# Nanobody variants against a Clostridiaceae LexA family protein

The site on this LexA family protein from Clostridiaceae poses a mixed chemical problem. Its helices present tyrosine, leucine and alanine among several lysines, so a binder must cover nonpolar surface while accommodating charged neighbours. The binder here is a nanobody (VHH). All structures and effects on binding are computational judgements, not measurements.

Target sequence: MITEKQKKVLKAIHYYINANGISPSMRNLCDLLGLKSKSTIYSHLSNLQRDGFITKIDTIPRSIKITDAGLKEIKR

Starting nanobody: QVQLVESGGGVVQPGRSLRLSCAASGFTSDEYVEGWYRQAPGKQRELVAYITSIDGSTNYADSVKGRFTISRDNSKNTMYLQMNSLKPEDTAVYYCARYDLDADPEMYWGQGTQVTVSS

A model of the two together, with the target as the first chain:
């Protein structure tokens, strides 16, 4: 169900939270993943949220959290 | 088989500089994050800086911005931390670490190098 690219996005979120103690911004994720467009990141995040691997509140900066299902997907 | 080896730690006076090195070997991943972490006695380990493999993007803890610079020499498979304007609160064991984005979700750690800043 999850693509390899989606899994990399999930891993980047996981790394950033563990390294910094706060949720990443869209710019932080673009930098980690080498992406130039925030729209690409938004698309990946929307799909991850739809599938239950993260939660986020679009109007609140740094609101991404990984769900228990998301943590399991990283370890598969 | 994989290994991270830190070097360059020492005892210096406040205001002086040190350069840490982290030599990596045995890793096969093309997409990774390498970083420096530090742990002072009685405190939790904290991120100092990281650098990405894909385009060299960097991130710094607020406490070191403007004083420390992370870099990587890919031909030597070695990461560096240039530490300028050192303060006593920078005293810690410094660890290099690596997290592979296209492999197992493990953080690999070096053995650590002591940095002591005292007058």
């Amino acid at each position: 169900m999850i693509t390899e690219k989606q899994k990399k996005v999930l891993k980047a979120i996981h790394y950033y939270i563990n390294a910094n103690g706060i949720s990443p911004s869209m710019r932080n994720l673009c930098d980690l993943l080498g992406l130039k467009s925030k729209s690409t990141i938004y698309s990946h995040l929307s799909n991850l949220q739809r599938d239950g691997f993260i939660t986020k509140i679009d109007t609140i900066p740094r609101s991404i959290k990984i769900t228990d299902a998301g943590l399991k997907e990283i370890k598969r | 088989q994989v290994q991270l080896v830190e070097s360059g730690g020492g005892v210096v006076q406040p205001g002086r500089s040190l350069r840490l090195s982290c030599a990596a070997s045995g890793f096969t991943s093309d997409e990774y994050v390498e970083g420096w972490y530090r742990q002072a006695p009685g405190k939790q380990r904290e991120l100092v800086a990281y650098i990405t493999s894909i385009d060299g993007s960097t991130n710094y803890a607020d406490s070191v911005k403007g004083r420390f610079t992370i870099s990587r020499d890919n031909s030597k498979n070695t990461m560096y931390l240039q530490m300028n304007s050192l303060k006593p609160e920078d005293t810690a064991v410094y660890y290099c670490a690596r997290y592979d984005l296209d492999a197992d979700p493990e953080m690999y750690w070096g053995q650590g190098t002591q940095v002591t800043v005292s007058s």

Numbering is sequential along each chain and follows no antibody scheme. Initially, binder Val33, Tyr37, Tyr50, Tyr99 and Met107 surround target Tyr15. CDR2 lies along target Asp31 to Gly34, CDR3 meets target Lys11, and CDR1 Glu31 forms a salt bridge with target Lys8. Each variant is made from the template, meaning the best design so far.

Variant 1. With p.Thr52Trp in CDR2, predicted binding is greatly reduced. The threonine rests against target Leu32, whereas the tryptophan variant cannot be placed reliably. The indole is probably too large for this space.

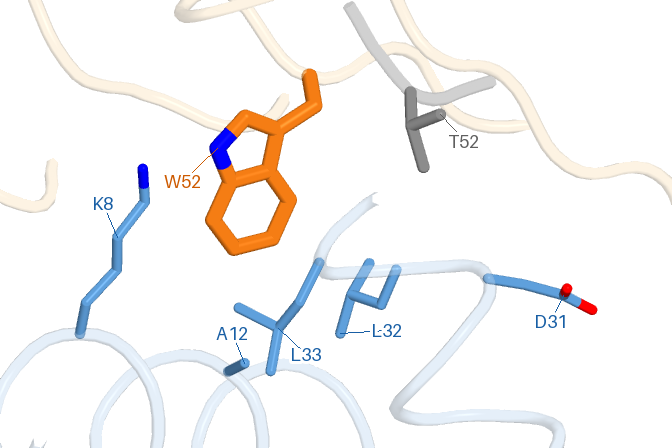
Close-up of p.Thr52Trp, with the old side chain gray, the new one orange, and target residues including Asp31, Leu32 and Leu33 blue. In every panel, a dashed line is a polar contact in that particular model; the text goes by what most predictions agree on, which may be fewer bonds.

Variant 2. The pair p.Tyr50Leu/p.Asp102Gln, in CDR2 and CDR3, makes the modelled interface deteriorate sharply. In the template, Tyr50 lies against target Tyr15 and Leu32, while Asp102 only grazes target Lys8 and Lys11. The variant has no dependable pose. Lost aromatic packing is a plausible cause, but this comparison cannot separate the substitutions.

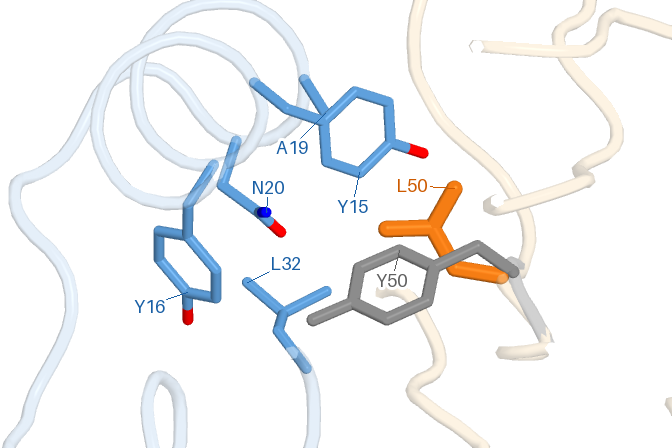
The p.Tyr50Leu substitution, overlaid on the template's pose, with target Tyr15, Tyr16 and Leu32.

Variant 3. After p.Ile54Val in CDR2, predicted binding is essentially unchanged. Valine touches target Leu33 and Gly34 just as isoleucine does, so the extra carbon seems dispensable. The template keeps Ile54.

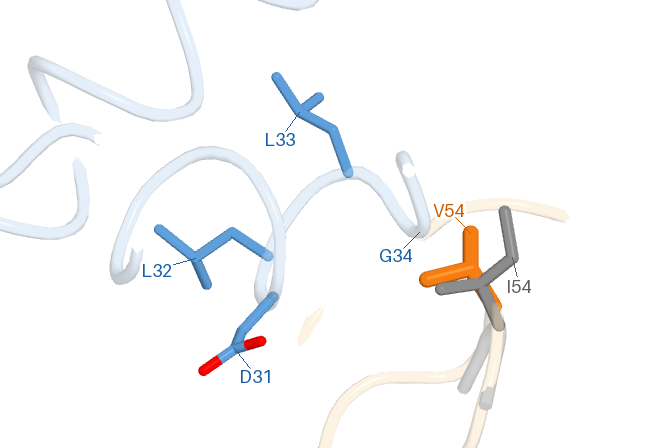
View of p.Ile54Val beside target Leu33 and Gly34.

Variant 4. The CDR3 substitution p.Asp102Trp reduces predicted binding. Aspartate sits at the fringe of target Lys8 and Lys11, and with tryptophan the binding geometry becomes uncertain. Such marginal contacts explain little, though a bulky ring may disturb the loop.

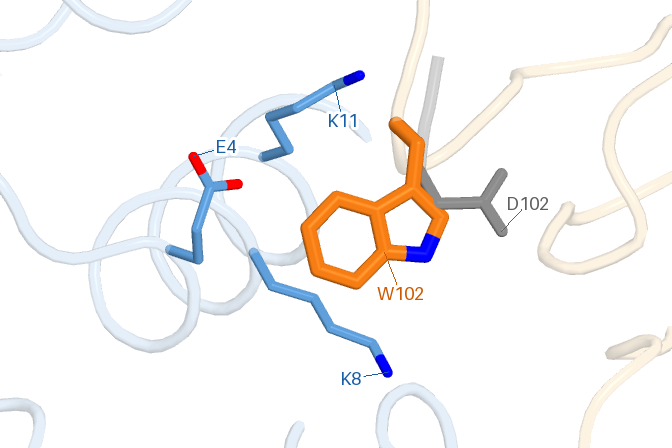
Target Glu4, Lys8 and Lys11 around p.Asp102Trp.

Variant 5. With p.Ile54Arg in CDR2, the modelled interface deteriorates. Isoleucine's contacts with target Leu33 and Gly34 give way to an unsettled pose. Since valine is tolerated, this spot appears to suit a compact nonpolar group better than a long, charged one.

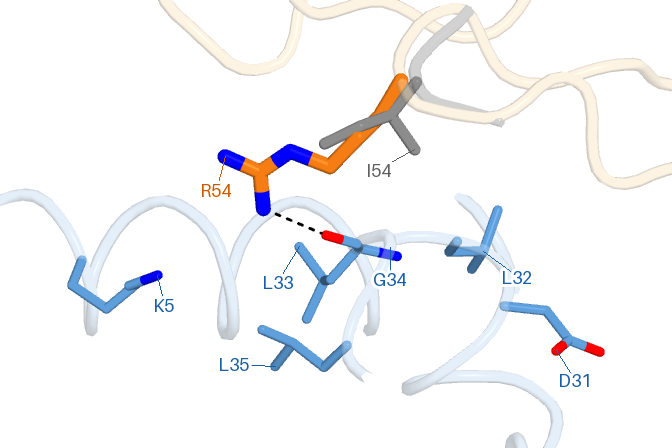
Close-up of p.Ile54Arg with target Lys5 and Asp31 through Leu35.

Variant 6. Combining p.Asp55Lys/p.Asp104Arg, in CDR2 and CDR3, improves predicted binding. Binder Asp55 only skims target Asp31 and Gly34, whereas lysine settles against that glycine. Binder Asp104 has no consistent partner, and arginine brushes target Lys11, which also gains a backbone hydrogen bond from binder Asp100. Relief of repulsion from target Asp31 may contribute, but neither substitution can be credited alone here. Both enter the template.

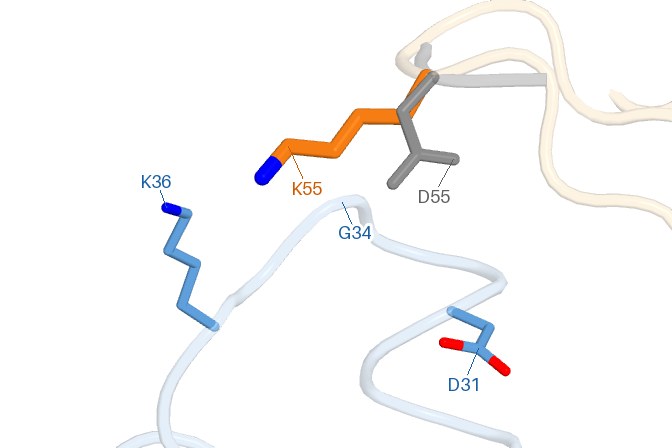
The p.Asp55Lys substitution near target Asp31, Gly34 and Lys36.

Variant 7. For p.Leu101Ser in CDR3, predicted binding is strongly reduced. Leucine lies against target Lys11 and Ala12 and hydrogen-bonds to the lysine through its backbone. The serine variant yields no trustworthy arrangement. A small polar side chain presumably cannot cover the alanine and the lysine's hydrocarbon stem.

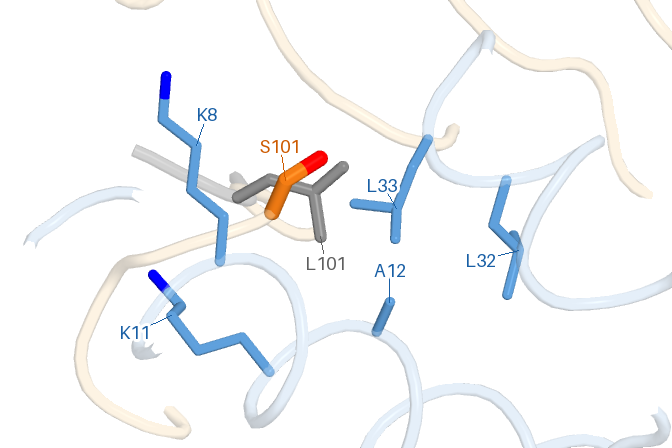
Overlay of p.Leu101Ser on the template's pose, with target Lys8, Lys11 and Ala12.

Variant 8. With p.Ser57Arg in CDR2, the modelled interface improves. Serine scarcely reaches target Asp31, while arginine lies against it. Greater reach and a positive charge near the carboxylate are likely reasons, although no salt bridge is seen. Arg57 is carried forward.

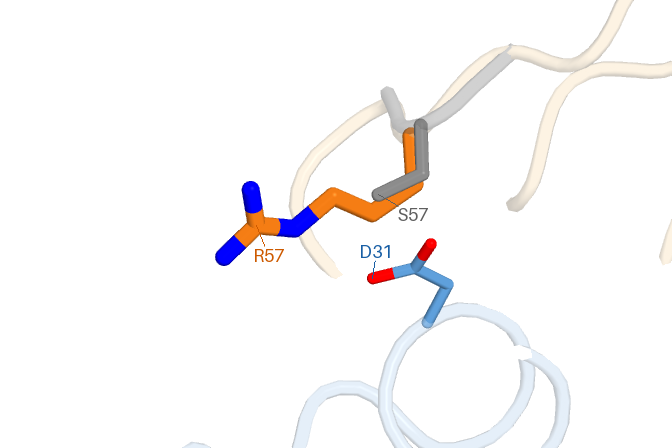
View of p.Ser57Arg with target Asp31.

Variant 9. On its own, p.Tyr50Leu in CDR2 greatly reduces predicted binding. Tyrosine's packing with target Tyr15 and Leu32 again gives way to an uncertain pose. This suggests that leucine cannot stand in for the flat phenol ring, and that this substitution could account for variant 2.

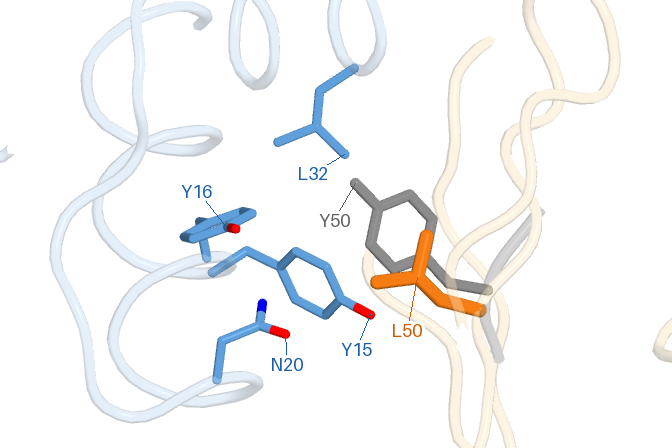
Target Tyr15, Tyr16, Asn20 and Leu32 around p.Tyr50Leu.

Variant 10. When CDR3 carries p.Ala103Val, predicted binding is reduced. Both residues hydrogen-bond to target Lys11 through their backbone, so the contacts do not explain the difference. A branched side chain may fit the loop's conformation less well.

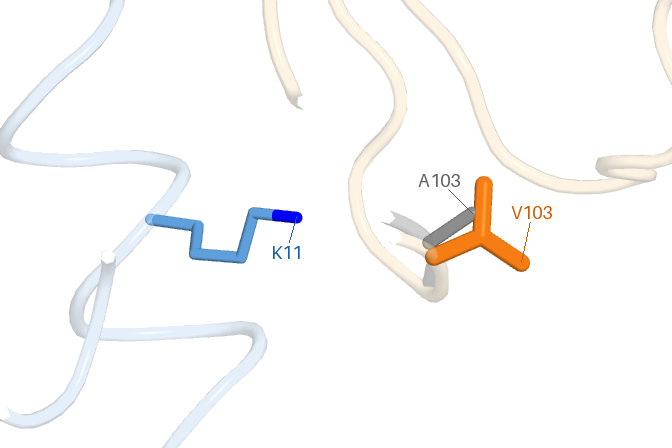
Close-up of p.Ala103Val with target Lys11.

Variant 11. The CDR3 reversion p.Arg104Asp makes the modelled interface deteriorate. In the current template, arginine leans on target Lys75 and hydrogen-bonds to its backbone, whereas aspartate merely grazes target Lys11. Binder Tyr99 also loses its packing with target His14. New contacts from binder Pro105 to target Ile74 and Lys75, and from binder Leu101 to target Lys11, apparently do not compensate. Either losing arginine or introducing aspartate could be responsible.

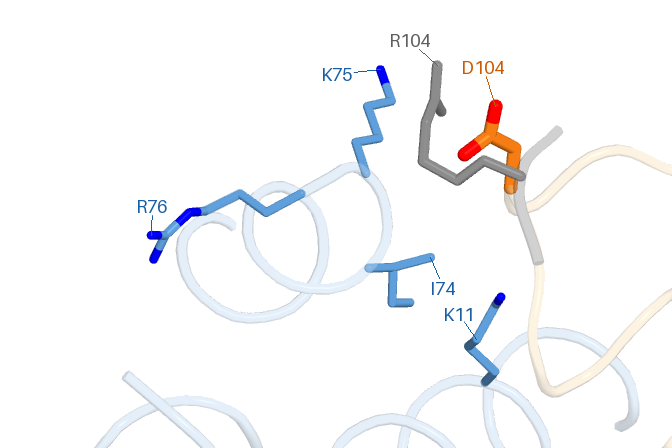
The p.Arg104Asp substitution with target Lys11, Ile74, Lys75 and Arg76.

Variant 12. With p.Tyr99Phe in CDR3, predicted binding is sharply reduced. The ring still contacts target Lys11, His14 and Tyr15, but the hydrogen bonds to His14 and the Lys11 backbone disappear. Binder Asp100 also loses its bond to target Lys11, and binder Arg104 its packing with target Lys75, while binder Leu101 and Pro105 gain the same contacts as in variant 11. Only a hydroxyl has been removed, so its bonds probably help position the whole loop.

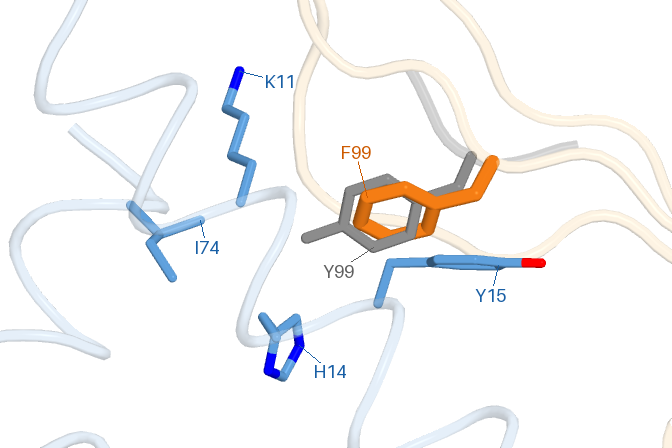
View of p.Tyr99Phe among target Lys11, His14 and Tyr15.

Variant 13. Introducing p.Tyr50Phe in CDR2 reduces predicted binding. Phenylalanine keeps the contacts with target Tyr15 and Leu32 and adds target Tyr16, so lost packing is no explanation. The penalty is milder than with leucine, suggesting that ring and hydroxyl both contribute, although no hydrogen bond is seen for the latter.

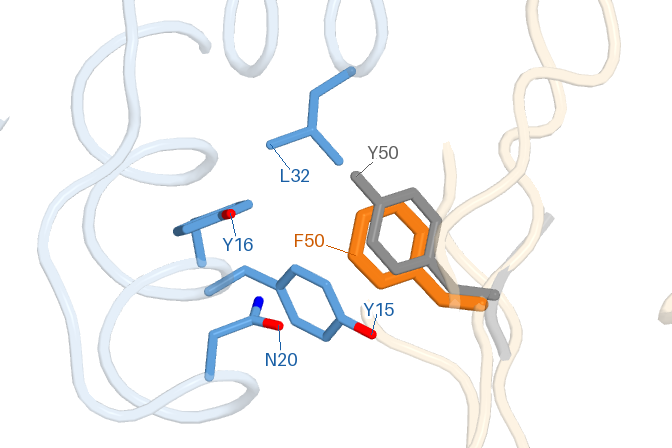
Close-up of p.Tyr50Phe beside target Tyr15, Tyr16 and Leu32.

Variant 14. With p.Met107Trp in CDR3, the modelled interface improves greatly. Methionine has no persistent target contact in this template, whereas tryptophan lies against target Tyr15 and Asn18. The broad, rigid indole probably covers helix surface that the flexible methionine leaves open. Trp107 joins the template.

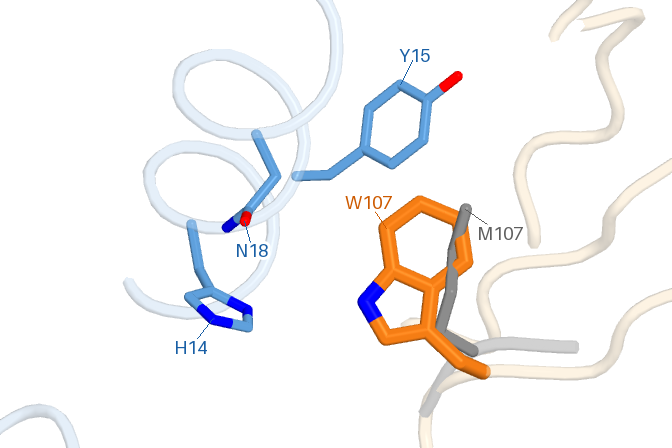
Target His14, Tyr15 and Asn18 around p.Met107Trp.

Variant 15. Repeated on the new template, p.Arg104Asp reduces predicted binding. Arginine contacts target Lys75 and Arg76 and bonds to the Lys75 backbone. Aspartate instead forms salt bridges with target Lys7 and Lys11. Charge pairing therefore does not guarantee a gain, and here it may draw CDR3 into a less favorable position.

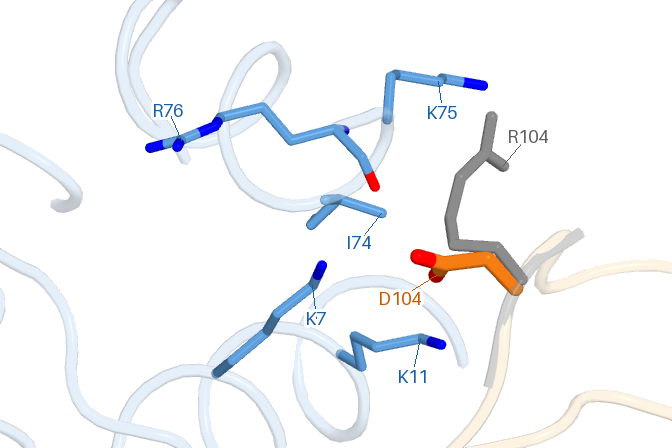
The p.Arg104Asp substitution with target Lys7, Lys11, Lys75 and Arg76.

Variant 16. After p.Tyr99Ile in CDR3, the modelled interface deteriorates severely. Tyrosine fits against target Lys11, His14 and Tyr15, but the isoleucine variant finds no reliable placement. Isoleucine offers neither ring nor hydroxyl, and variant 12 suggests that losing the hydroxyl alone is enough for a large penalty.

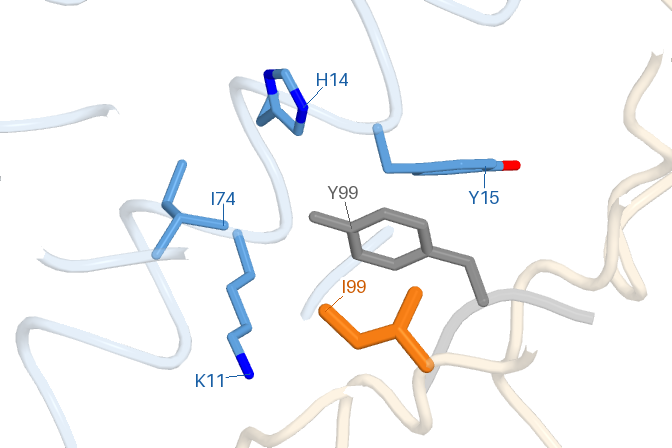
View of p.Tyr99Ile with target Lys11, His14 and Tyr15.

Variant 17. The CDR3 substitution p.Asp102Thr leaves predicted binding about unchanged. Both residues only brush target Lys8 and Lys11, and binder Ile54 loses contact with target Gly34 at no evident cost. The negative charge seems unnecessary despite the nearby lysines. The template retains Asp102.

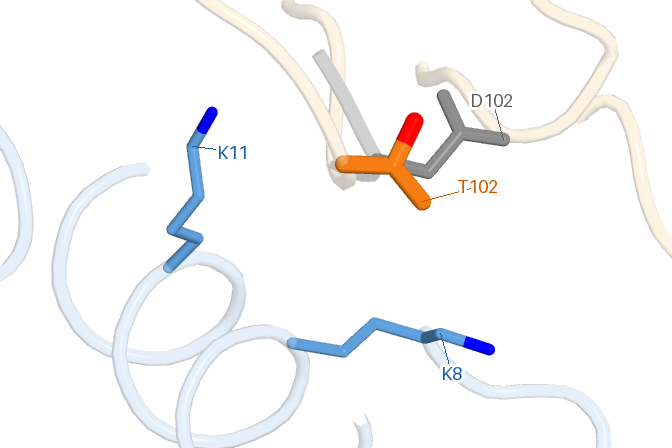
Close-up of p.Asp102Thr near target Lys8 and Lys11.

Variant 18. With p.Arg104Val in CDR3, predicted binding is effectively unchanged. Valine still touches target Lys75 but lacks arginine's hydrogen bond and its contact with target Arg76, while binder Glu106 gains contact with target His14. Read alongside the aspartate variants, this suggests that avoiding aspartate matters more here than having arginine. The template keeps Arg104.

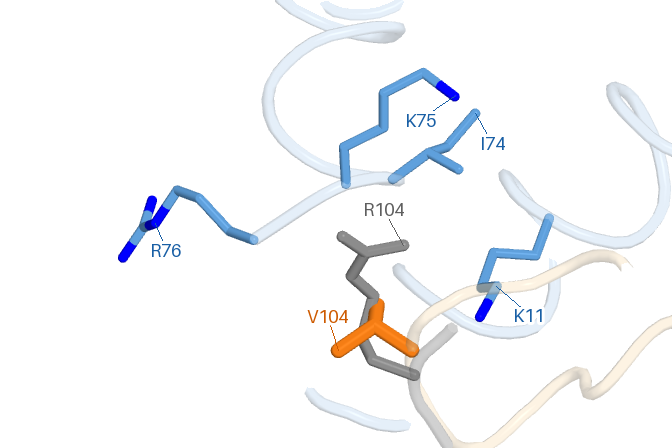
Target Lys11, Ile74, Lys75 and Arg76 around p.Arg104Val.

The best design overall is variant 14, which carries p.Asp55Lys/p.Ser57Arg/p.Asp104Arg/p.Met107Trp. Its predicted binding is greatly improved over the start, and its interface is modelled with confidence.

Final nanobody: QVQLVESGGGVVQPGRSLRLSCAASGFTSDEYVEGWYRQAPGKQRELVAYITSIKGRTNYADSVKGRFTISRDNSKNTMYLQMNSLKPEDTAVYYCARYDLDARPEWYWGQGTQVTVSS

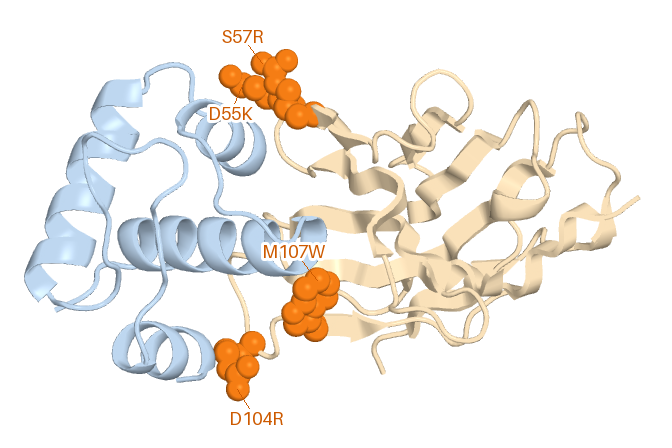
The whole final complex, with the target pale blue, the binder pale orange and side chains that differ from the start as orange spheres.

The predictions favor a binder that surrounds target Tyr15 with aromatic side chains. Binder position 99 needs tyrosine, whose hydroxyl bonds to target His14 and the Lys11 backbone. Position 50 also prefers tyrosine, and position 107 benefits from tryptophan reaching target Tyr15 and Asn18. Next to this core, binder Leu101 supplies nonpolar cover for target Lys11 and Ala12, while the backbones of binder Asp100 and Ala103 hold that lysine.

At the edges, the models favor arginine at binder position 57 against target Asp31, isoleucine or valine at 54 near target Gly34, and arginine or valine at 104 against target Lys75. Binder Lys55 bonds to the backbone of target Gly34, but it lies near the like charge of target Lys36 and is never tested alone. On the binder, the predictions argue against tryptophan at 52 or 102, arginine at 54, serine at 101, valine at 103, and loss of the tyrosine hydroxyl at 50 or 99. They also disfavor aspartate at 104, even when it pairs with the target's lysines.